Scientist: The target is a TlpA family protein disulfide reductase from Leifsonia.

Target sequence: MPNNKPALFYFFTASCSSCVTGAKSVGAGVAKAGSGVQAVAVDLDPGEPVNIINGFMQDVGNPPLSVVRDDGTLLKRFNVDALGLTMVLDRAGRVVYRGVDPSAAQTAQAIAAAGS

Starting nanobody, numbered sequentially along the chain: QVQLVESGGGLVQAGGSLRLSCAVSGRVSSAADMGWFRQAPGKEREFVATISGITGKTLYADSVKGRFTISRDTAKNMVFLQMNSLKIEDTALYYCAVDSDGKLLTSGRLDVVHYWGQGTQVTVSS

Folding the sequences together gives this model.
């Protein structure tokens, strides 16, 4: 975790329709936290074309999350078991929040707790 | 465009076995749930089995547990249903199903399915 910040991971695919609503909510929560969090949207399908991923991000309003495609490493490391899973880690890398489709308020609260 | 094509249905005597296949064409995420539903004449379409794209875990309807096995071949984009110890009550049109949101494993619900096949008929005779 670079820069000694809390980290947020949001797990999705571009073909997940419920992820549209989830990404908007998580994105709004991340936006409230600003530079106080390193936030990453993790596409669980390593073969998803970049143009499809970009279209999804545009559809959800280009939230302030960097986007990566997972090769299976993060899926295994975090025992990901659902699309829309959101995890927040504190500066020490400890998981302080794990939930599916949190609201913007829940997301912002988790980030704040991780930074305290 | 996603299309699902089932095969392997037919007429079989009670106690027999069949293996259904579903070929998936088009782009389906590796994280998608895949499954089988069935519909007997005059009845609602009902859940049979699903396999999670993310975890590989399976869920079965109580009526088929121990007799049916779902599996998938991700590289070939196929899903299968091995049906053993078939009963007359298993007679139905069997549908392949895909849920791109990964909700099928937890619910078995029709309304989470994004794509349906045309169905393959299984007829079990006495």
């Amino acid at each position: 975790m670079p820069n000694n910040k809390p980290a947020l991971f949001y797990f999705f695919t571009a073909s997940c329709s419920s992820c549209v609503t989830g990404a908007k909510s998580v994105g709004a929560g991340v936006a409230k936290a600003g530079s106080g969090v390193q936030a990453v949207a993790v596409d669980l399908d390593p073969g998803e074309p970049v143009n499809i991923i970009n279209g999804f991000m545009q559809d959800v309003g280009n939230p302030p999350l960097s986007v990566v495609r997972d090769d299976g490493t993060l899926l295994k490391r975090f025992n990901v078991d659902a699309l829309g899973l959101t995890m927040v880690l504190d500066r020490a890398g400890r998981v302080v929040y794990r939930g599916v489709d949190p609201s913007a308020a829940q997301t912002a609260q988790a980030i704040a707790a991780a930074g305290s | 465009q996603v299309q699902l094509v089932e095969s392997g249905g037919g007429l079989v005597q009670a106690g027999g076995s069949l293996r259904l296949s579903c070929a998936v064409s088009g782009r389906v995420s590796s994280a998608a749930d895949m499954g089988w539903f069935r519909q007997a004449p005059g009845k609602e379409r009902e859940f049979v089995a699903t396999i999670s794209g993310i975890t590989g875990k399976t869920l079965y309807a109580d009526s088929v547990k121990g007799r049916f096995t779902i599996s998938r071949d991700t590289a070939k984009n196929m899903v299968f249903l091995q049906m053993n110890s078939l009963k007359i009550e298993d007679t139905a049109l069997y549908y392949c199903a895909v849920d791109s949101d990964g909700k099928l494993l937890t619910s078995g619900r029709l309304d989470v399915v994004h794509y349906w096949g045309q169905g393959t008929q299984v007829t079990v005779s006495s």

All structures and effects on binding here are estimates from computation, and none has been measured.

What happens with glycine in place of Asp101, in the nanobody's CDR3?

Colleague: The modelled interaction gets much weaker. Asp101 rests against the target's Cys16, Ser17 and Ser18, hydrogen bonding to the backbone of both serines and the side chain of Ser17. Those serines lie at the start of a helix, where exposed backbone NH groups typically welcome a negative charge. Glycine has no side chain to offer them, and its position becomes uncertain. The starting design remains our reference.

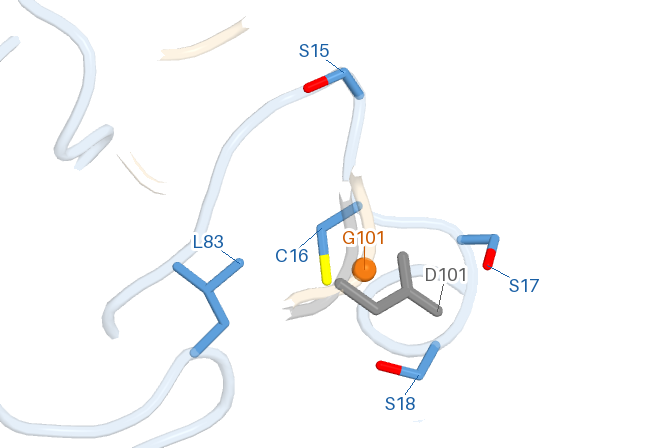
Glycine in place of Asp101 near the target's Cys16, Ser17 and Ser18, with the old side chain in gray, the new residue in orange and target residues in blue. Each close-up shows one of several predicted models, with close polar atoms joined by dashes; a bond that most other predictions lack is treated as absent in the text.

Scientist: And asparagine in place of Asp101?

Colleague: That is predicted to impair binding, though less severely, so the reference stands. Asparagine still touches the target's Cys16 and hydrogen bonds to Ser17, but it loses Ser18. Since its shape is close to aspartate's, I infer that the charge matters, along with having both oxygens available to accept hydrogen bonds.

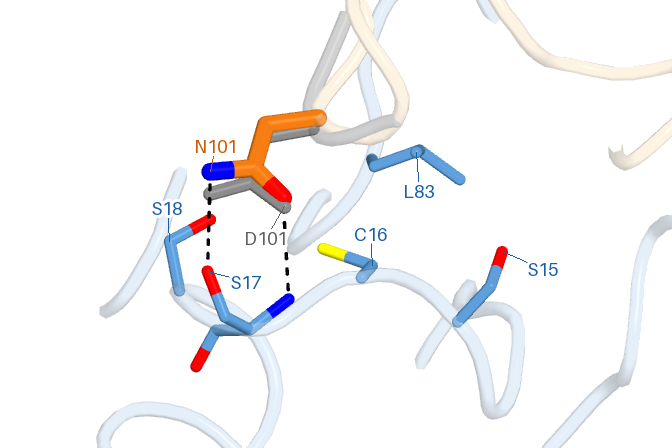
Asparagine in place of Asp101, with the target's Cys16, Ser17 and Ser18.

Scientist: What about arginine in place of Ala31, in CDR1?

Colleague: The modelled interaction gets stronger. Alanine touches only the target's Leu83, whereas arginine lies along Thr13, Leu44 and Asp45 and hydrogen bonds to the backbone of Leu44. The nanobody's Ser30 also gains hydrogen bonds to Asp45, although its Ile54 loses touch with the target's Ala82. A long side chain with a hydrogen-donating tip seems to suit this partly greasy, partly polar patch. This mutant becomes the reference.

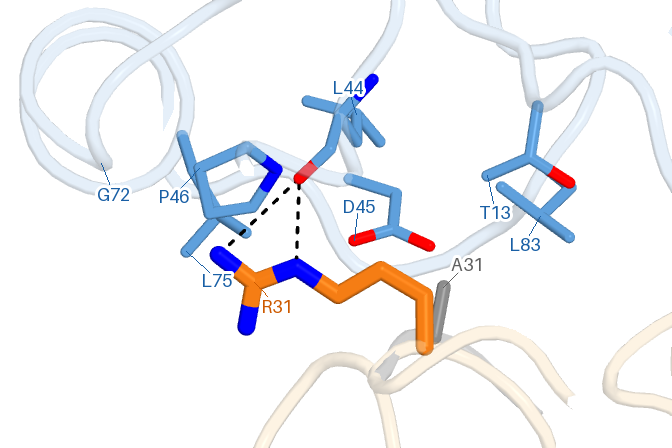
Arginine in place of Ala31, with the target's Thr13, Leu44, Asp45 and Leu83.

Scientist: How does a mutant fare with serine in place of Arg27, in CDR1, and serine in place of Gly102, in CDR3?

Colleague: The pair is predicted to impair binding, and neither edit is kept. Arg27, which forms a salt bridge with the target's Asp45 in the starting design, lies against the target's Ile52 in the current reference. The shorter serine finds no lasting partner. Meanwhile, Ser102 settles against the target's Leu83, which glycine only grazes. Losing the arginine's reach could be the cost, but the two effects can't be separated.

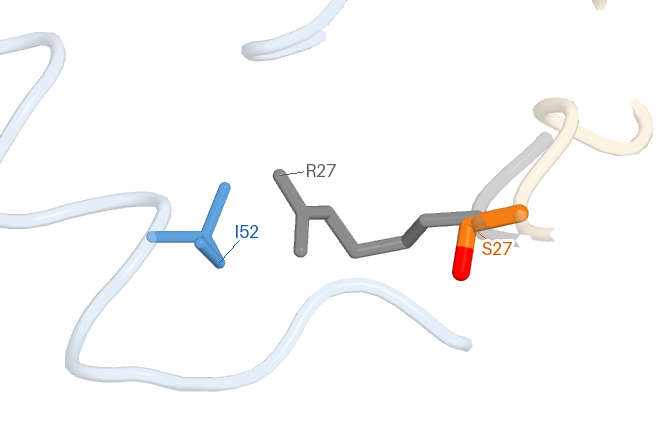
Serine in place of Arg27, with the target's Ile52.

Scientist: Suppose we have leucine in place of Arg31, together with proline in place of Thr58 in CDR2?

Colleague: The modelled interaction weakens sharply, so the reference is unchanged. Leucine still touches the target's Leu44, but cannot hydrogen bond to its backbone and no longer reaches Thr13 or Asp45. The nanobody's Ser30 loses its bonds to Asp45, while Ile54 regains the target's Ala82. Much of what arginine brings is thus undone. Neither residue at position 58 has a stable contact with the target, but proline restricts the backbone and may share the blame.

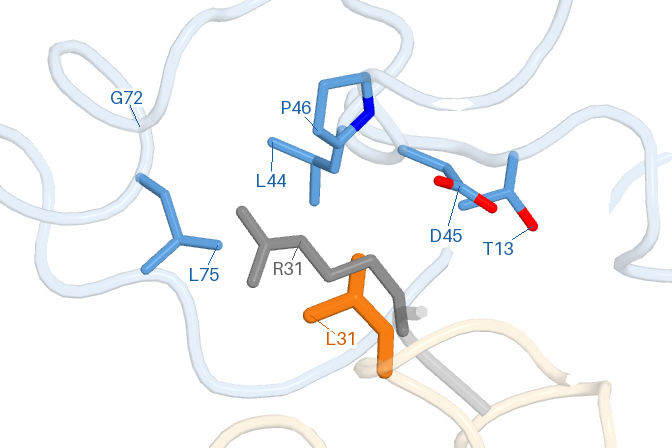
Leucine in place of Arg31, with the target's Thr13, Leu44 and Asp45.

Scientist: What does threonine in place of Ser100 do in CDR3?

Colleague: Predicted binding is essentially unchanged. Both residues sit against the target's Ser15, and threonine adds a hydrogen bond to its backbone. Elsewhere, the backbone hydrogen bond between the nanobody's Ser30 and the target's Asp45 disappears, so gain and loss may cancel. The reference keeps its serine.

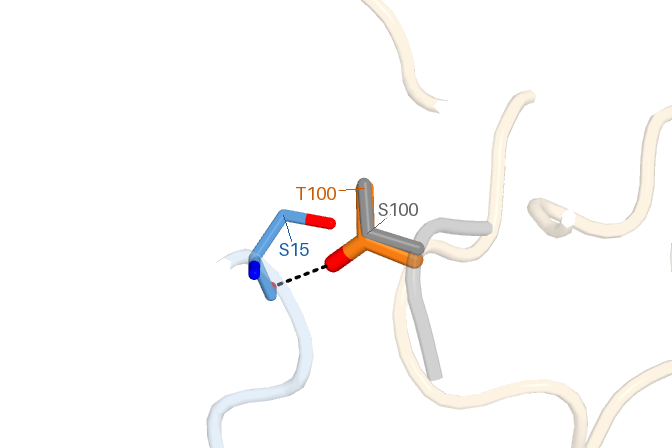
Threonine in place of Ser100, with the target's Ser15.

Scientist: And leucine in place of Ser100?

Colleague: This edit is predicted to improve binding, and it joins Arg31 in the reference. Leucine has the same partner, the target's Ser15, and the backbone bond from the nanobody's Ser30 to the target's Asp45 is again lost, so the contacts alone don't explain the gain. Perhaps leucine fills the space beside that target loop more snugly, or supports the shape of CDR3.

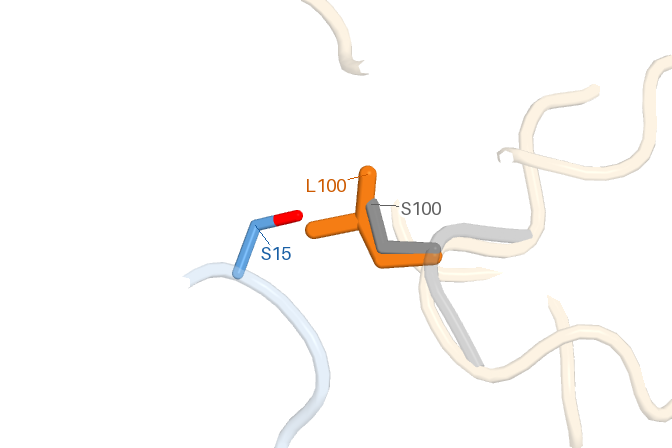
Leucine in place of Ser100, with the target's Ser15.

Scientist: Further along CDR3, what about phenylalanine in place of Leu105?

Colleague: The modelled interaction stays about as strong. Neither side chain makes a persistent contact with the target, so the aromatic ring apparently has nothing there to grip. The edit is not carried forward.

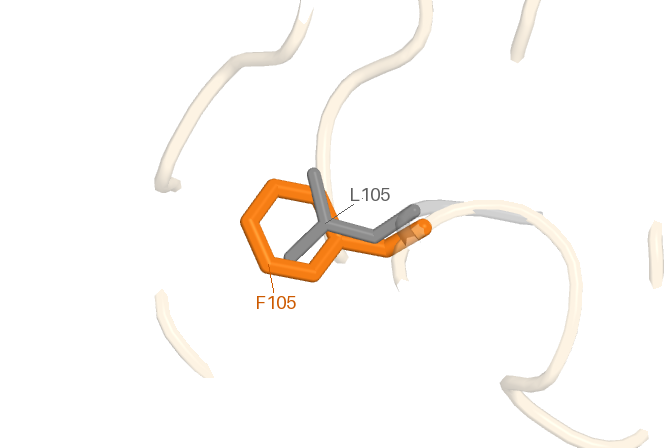
Phenylalanine in place of Leu105, with no target residue close enough to draw.

Scientist: Back in CDR1, what comes of asparagine in place of Ser29?

Colleague: It weakens the modelled interaction. Ser29 hydrogen bonds to the target's Asp45. Asparagine touches Asp45 and Thr13, but its hydrogen bond goes to the target's Ser15 instead. The nanobody's Arg31 then loses contact with Asp45, and its Leu100 with Ser15. The larger side chain may be crowding its neighbours, so reaching more target residues need not help. Ser29 stays.

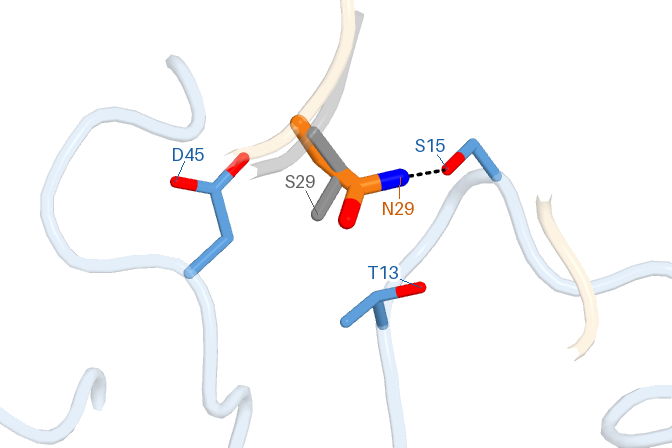
Asparagine in place of Ser29, with the target's Thr13, Ser15 and Asp45.

Scientist: Does glutamate in place of Arg109, in CDR3, change anything?

Colleague: It makes no appreciable difference to predicted binding. The charge is reversed, but neither residue engages the target consistently, which probably explains the indifference. The reference stays as it is.

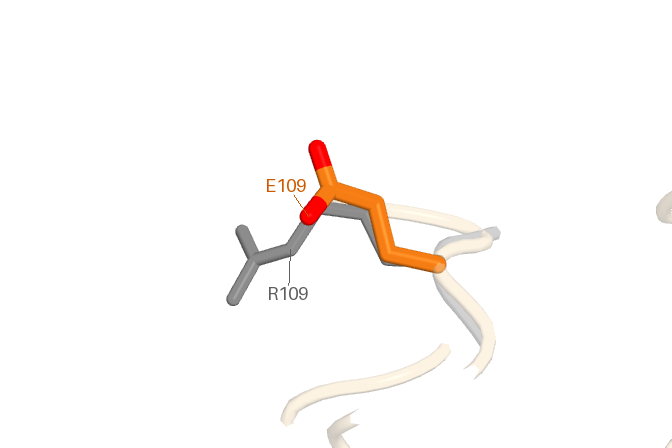
Glutamate in place of Arg109, with no target residue within drawing range.

Scientist: How about alanine in place of Gly102 and asparagine in place of His114, both in CDR3?

Colleague: Together they strengthen the modelled interaction, and both enter the reference. Alanine's methyl group rests on the target's Leu83, a natural nonpolar pairing where glycine hardly makes contact. His114 by now only brushes the target's Ser17, and asparagine has no regular partner. Elsewhere in the nanobody, Asp101 gains a hydrogen bond to the side chain of the target's Ser18 and Ile54 recovers Ala82, while Arg31 slips off Asp45. CDR3 may be seated better, but neither edit can be credited alone.

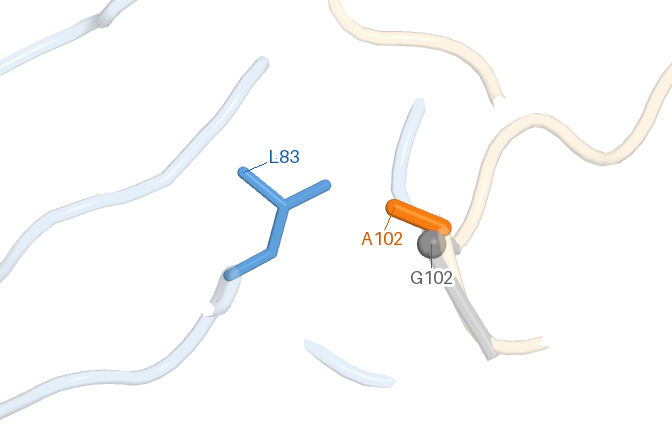
Alanine in place of Gly102, with the target's Leu83.

Scientist: What is the result of valine in place of Thr55, in CDR2, with phenylalanine in place of Leu100?

Colleague: Binding is predicted to suffer, and both edits are dropped. Position 55 still touches the target's Asp81 and position 100 its Ser15, but the nanobody's Ile54 loses the target's Ala82. Valine removes a hydroxyl beside an acidic residue, and phenylalanine may be too bulky for its spot. Either or both could be responsible.

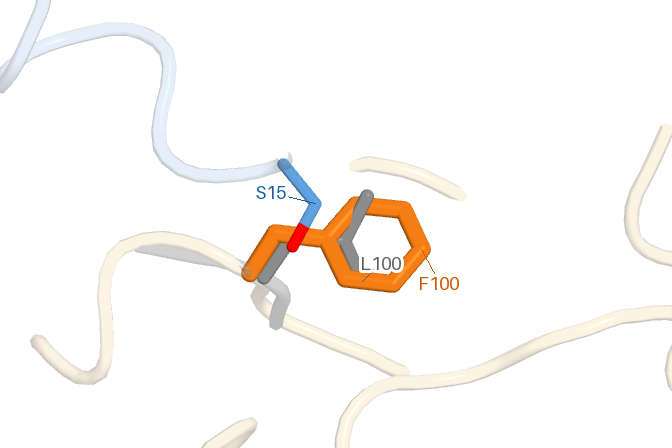
Phenylalanine in place of Leu100, with the target's Ser15.

Scientist: And alanine in place of Leu100?

Colleague: The modelled interaction becomes far weaker, so leucine stays. Alanine still touches the target's Ser15, but over in CDR1, Arg27 loses a hydrogen bond to the backbone of the target's Gly47. That distant change suggests that the side chain at position 100 helps set how the nanobody sits.

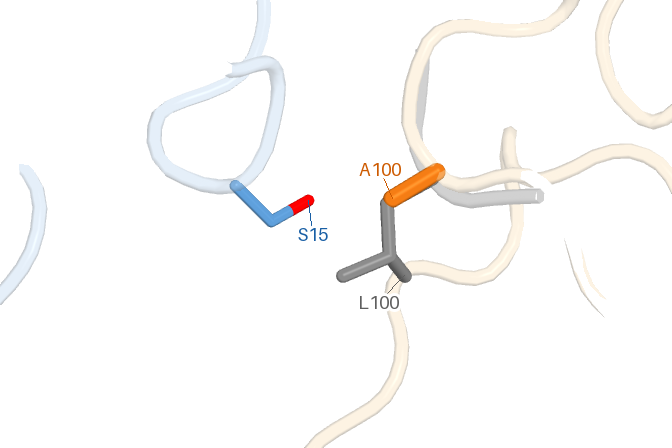
Alanine in place of Leu100, with the target's Ser15.

Scientist: What happens with arginine in place of Asp101?

Colleague: It is predicted to impair binding greatly, and the reference holds. All of aspartate's hydrogen bonds to the target's Ser17 and Ser18 vanish, as does the contact with Cys16, leaving arginine merely leaning on Ser18. The nanobody's Arg31 regains the target's Asp45, but Ile54 loses Ala82. A long, positive hydrogen donor seems ill suited to a site that, judging also by glycine and asparagine, prefers a compact, negative acceptor.

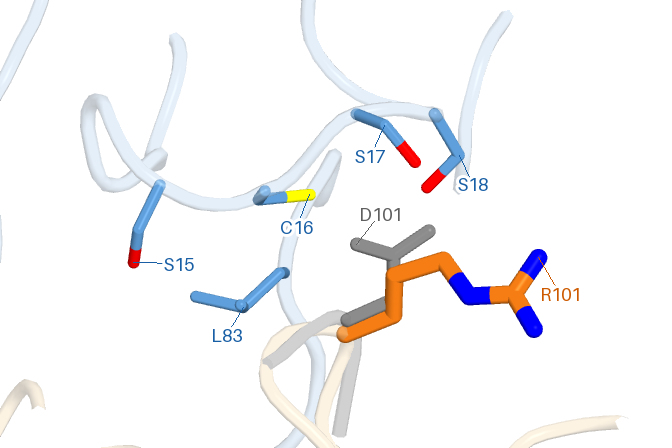
Arginine in place of Asp101, with the target's Cys16, Ser17 and Ser18.

Scientist: And serine in place of Leu100?

Colleague: The modelled interaction gets weaker, so this edit is not kept. Serine maintains the contact with the target's Ser15, and the nanobody's Arg31 even picks up the target's Asp45 again. The result agrees with the earlier preference for leucine, perhaps for its fit. Yet serine does less harm than alanine, so greasiness alone is not the explanation, and the contacts leave that difference unresolved.

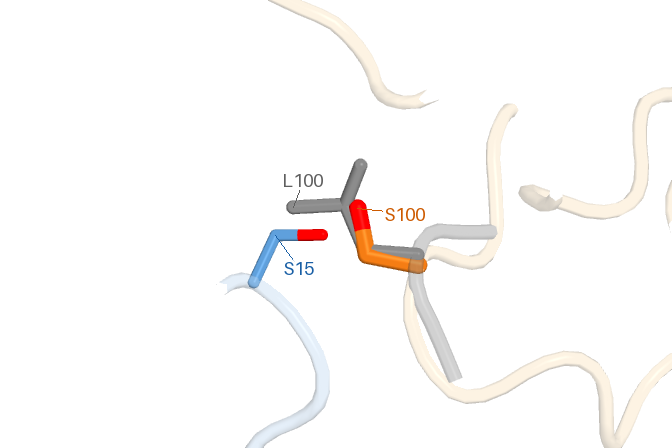
Serine in place of Leu100, with the target's Ser15.

Scientist: Which design comes out best overall?

Colleague: The one with arginine in place of Ala31, leucine in place of Ser100, alanine in place of Gly102 and asparagine in place of His114. Its predicted binding is much stronger than the starting design's, and its interface is modelled with confidence.

Final sequence: QVQLVESGGGLVQAGGSLRLSCAVSGRVSSRADMGWFRQAPGKEREFVATISGITGKTLYADSVKGRFTISRDTAKNMVFLQMNSLKIEDTALYYCAVDLDAKLLTSGRLDVVNYWGQGTQVTVSS

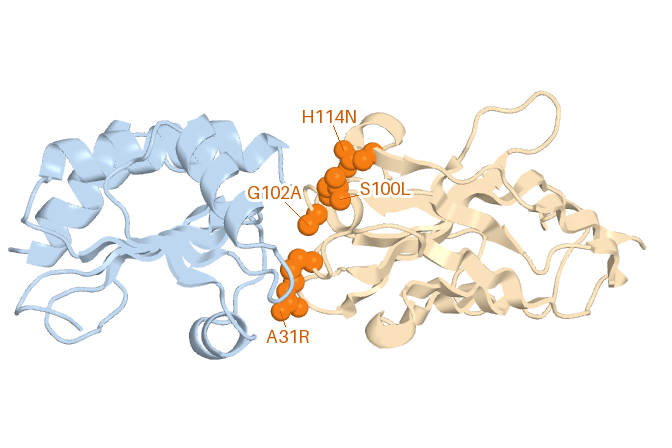
The whole final complex, with the target in pale blue, the nanobody in pale orange and the side chains that differ from the start as orange spheres.

Scientist: So what does this target want from a binder?

Colleague: In CDR3, the predictions favor aspartate at 101, accepting hydrogen bonds from the target's Ser17 and Ser18. Beside it, they favor leucine at 100 against the target's Ser15. Alanine at 102 rests on the target's Leu83, though its benefit appears only together with Asn114.

In CDR1, they favor arginine at 31, which lies along the target's Thr13, Leu44 and Leu75 and bonds to the Leu44 backbone. A small hydroxyl at 29 suits the target's Asp45, and the retained Arg27 forms a salt bridge with that same residue and a hydrogen bond to the backbone of Gly47. In CDR2, nonpolar Ile54 covers the target's loop from Val80 to Leu83, with Thr55 against Asp81.

The predictions argue against removing or reversing the charge at 101, shrinking Leu100, or enlarging Ser29 to asparagine. Shortening either CDR1 arginine or putting an aromatic ring at 100 also looks unfavorable, although those edits appear only in pairs. The edits at 105 and 109, which lack lasting target contacts, offer no predicted gain.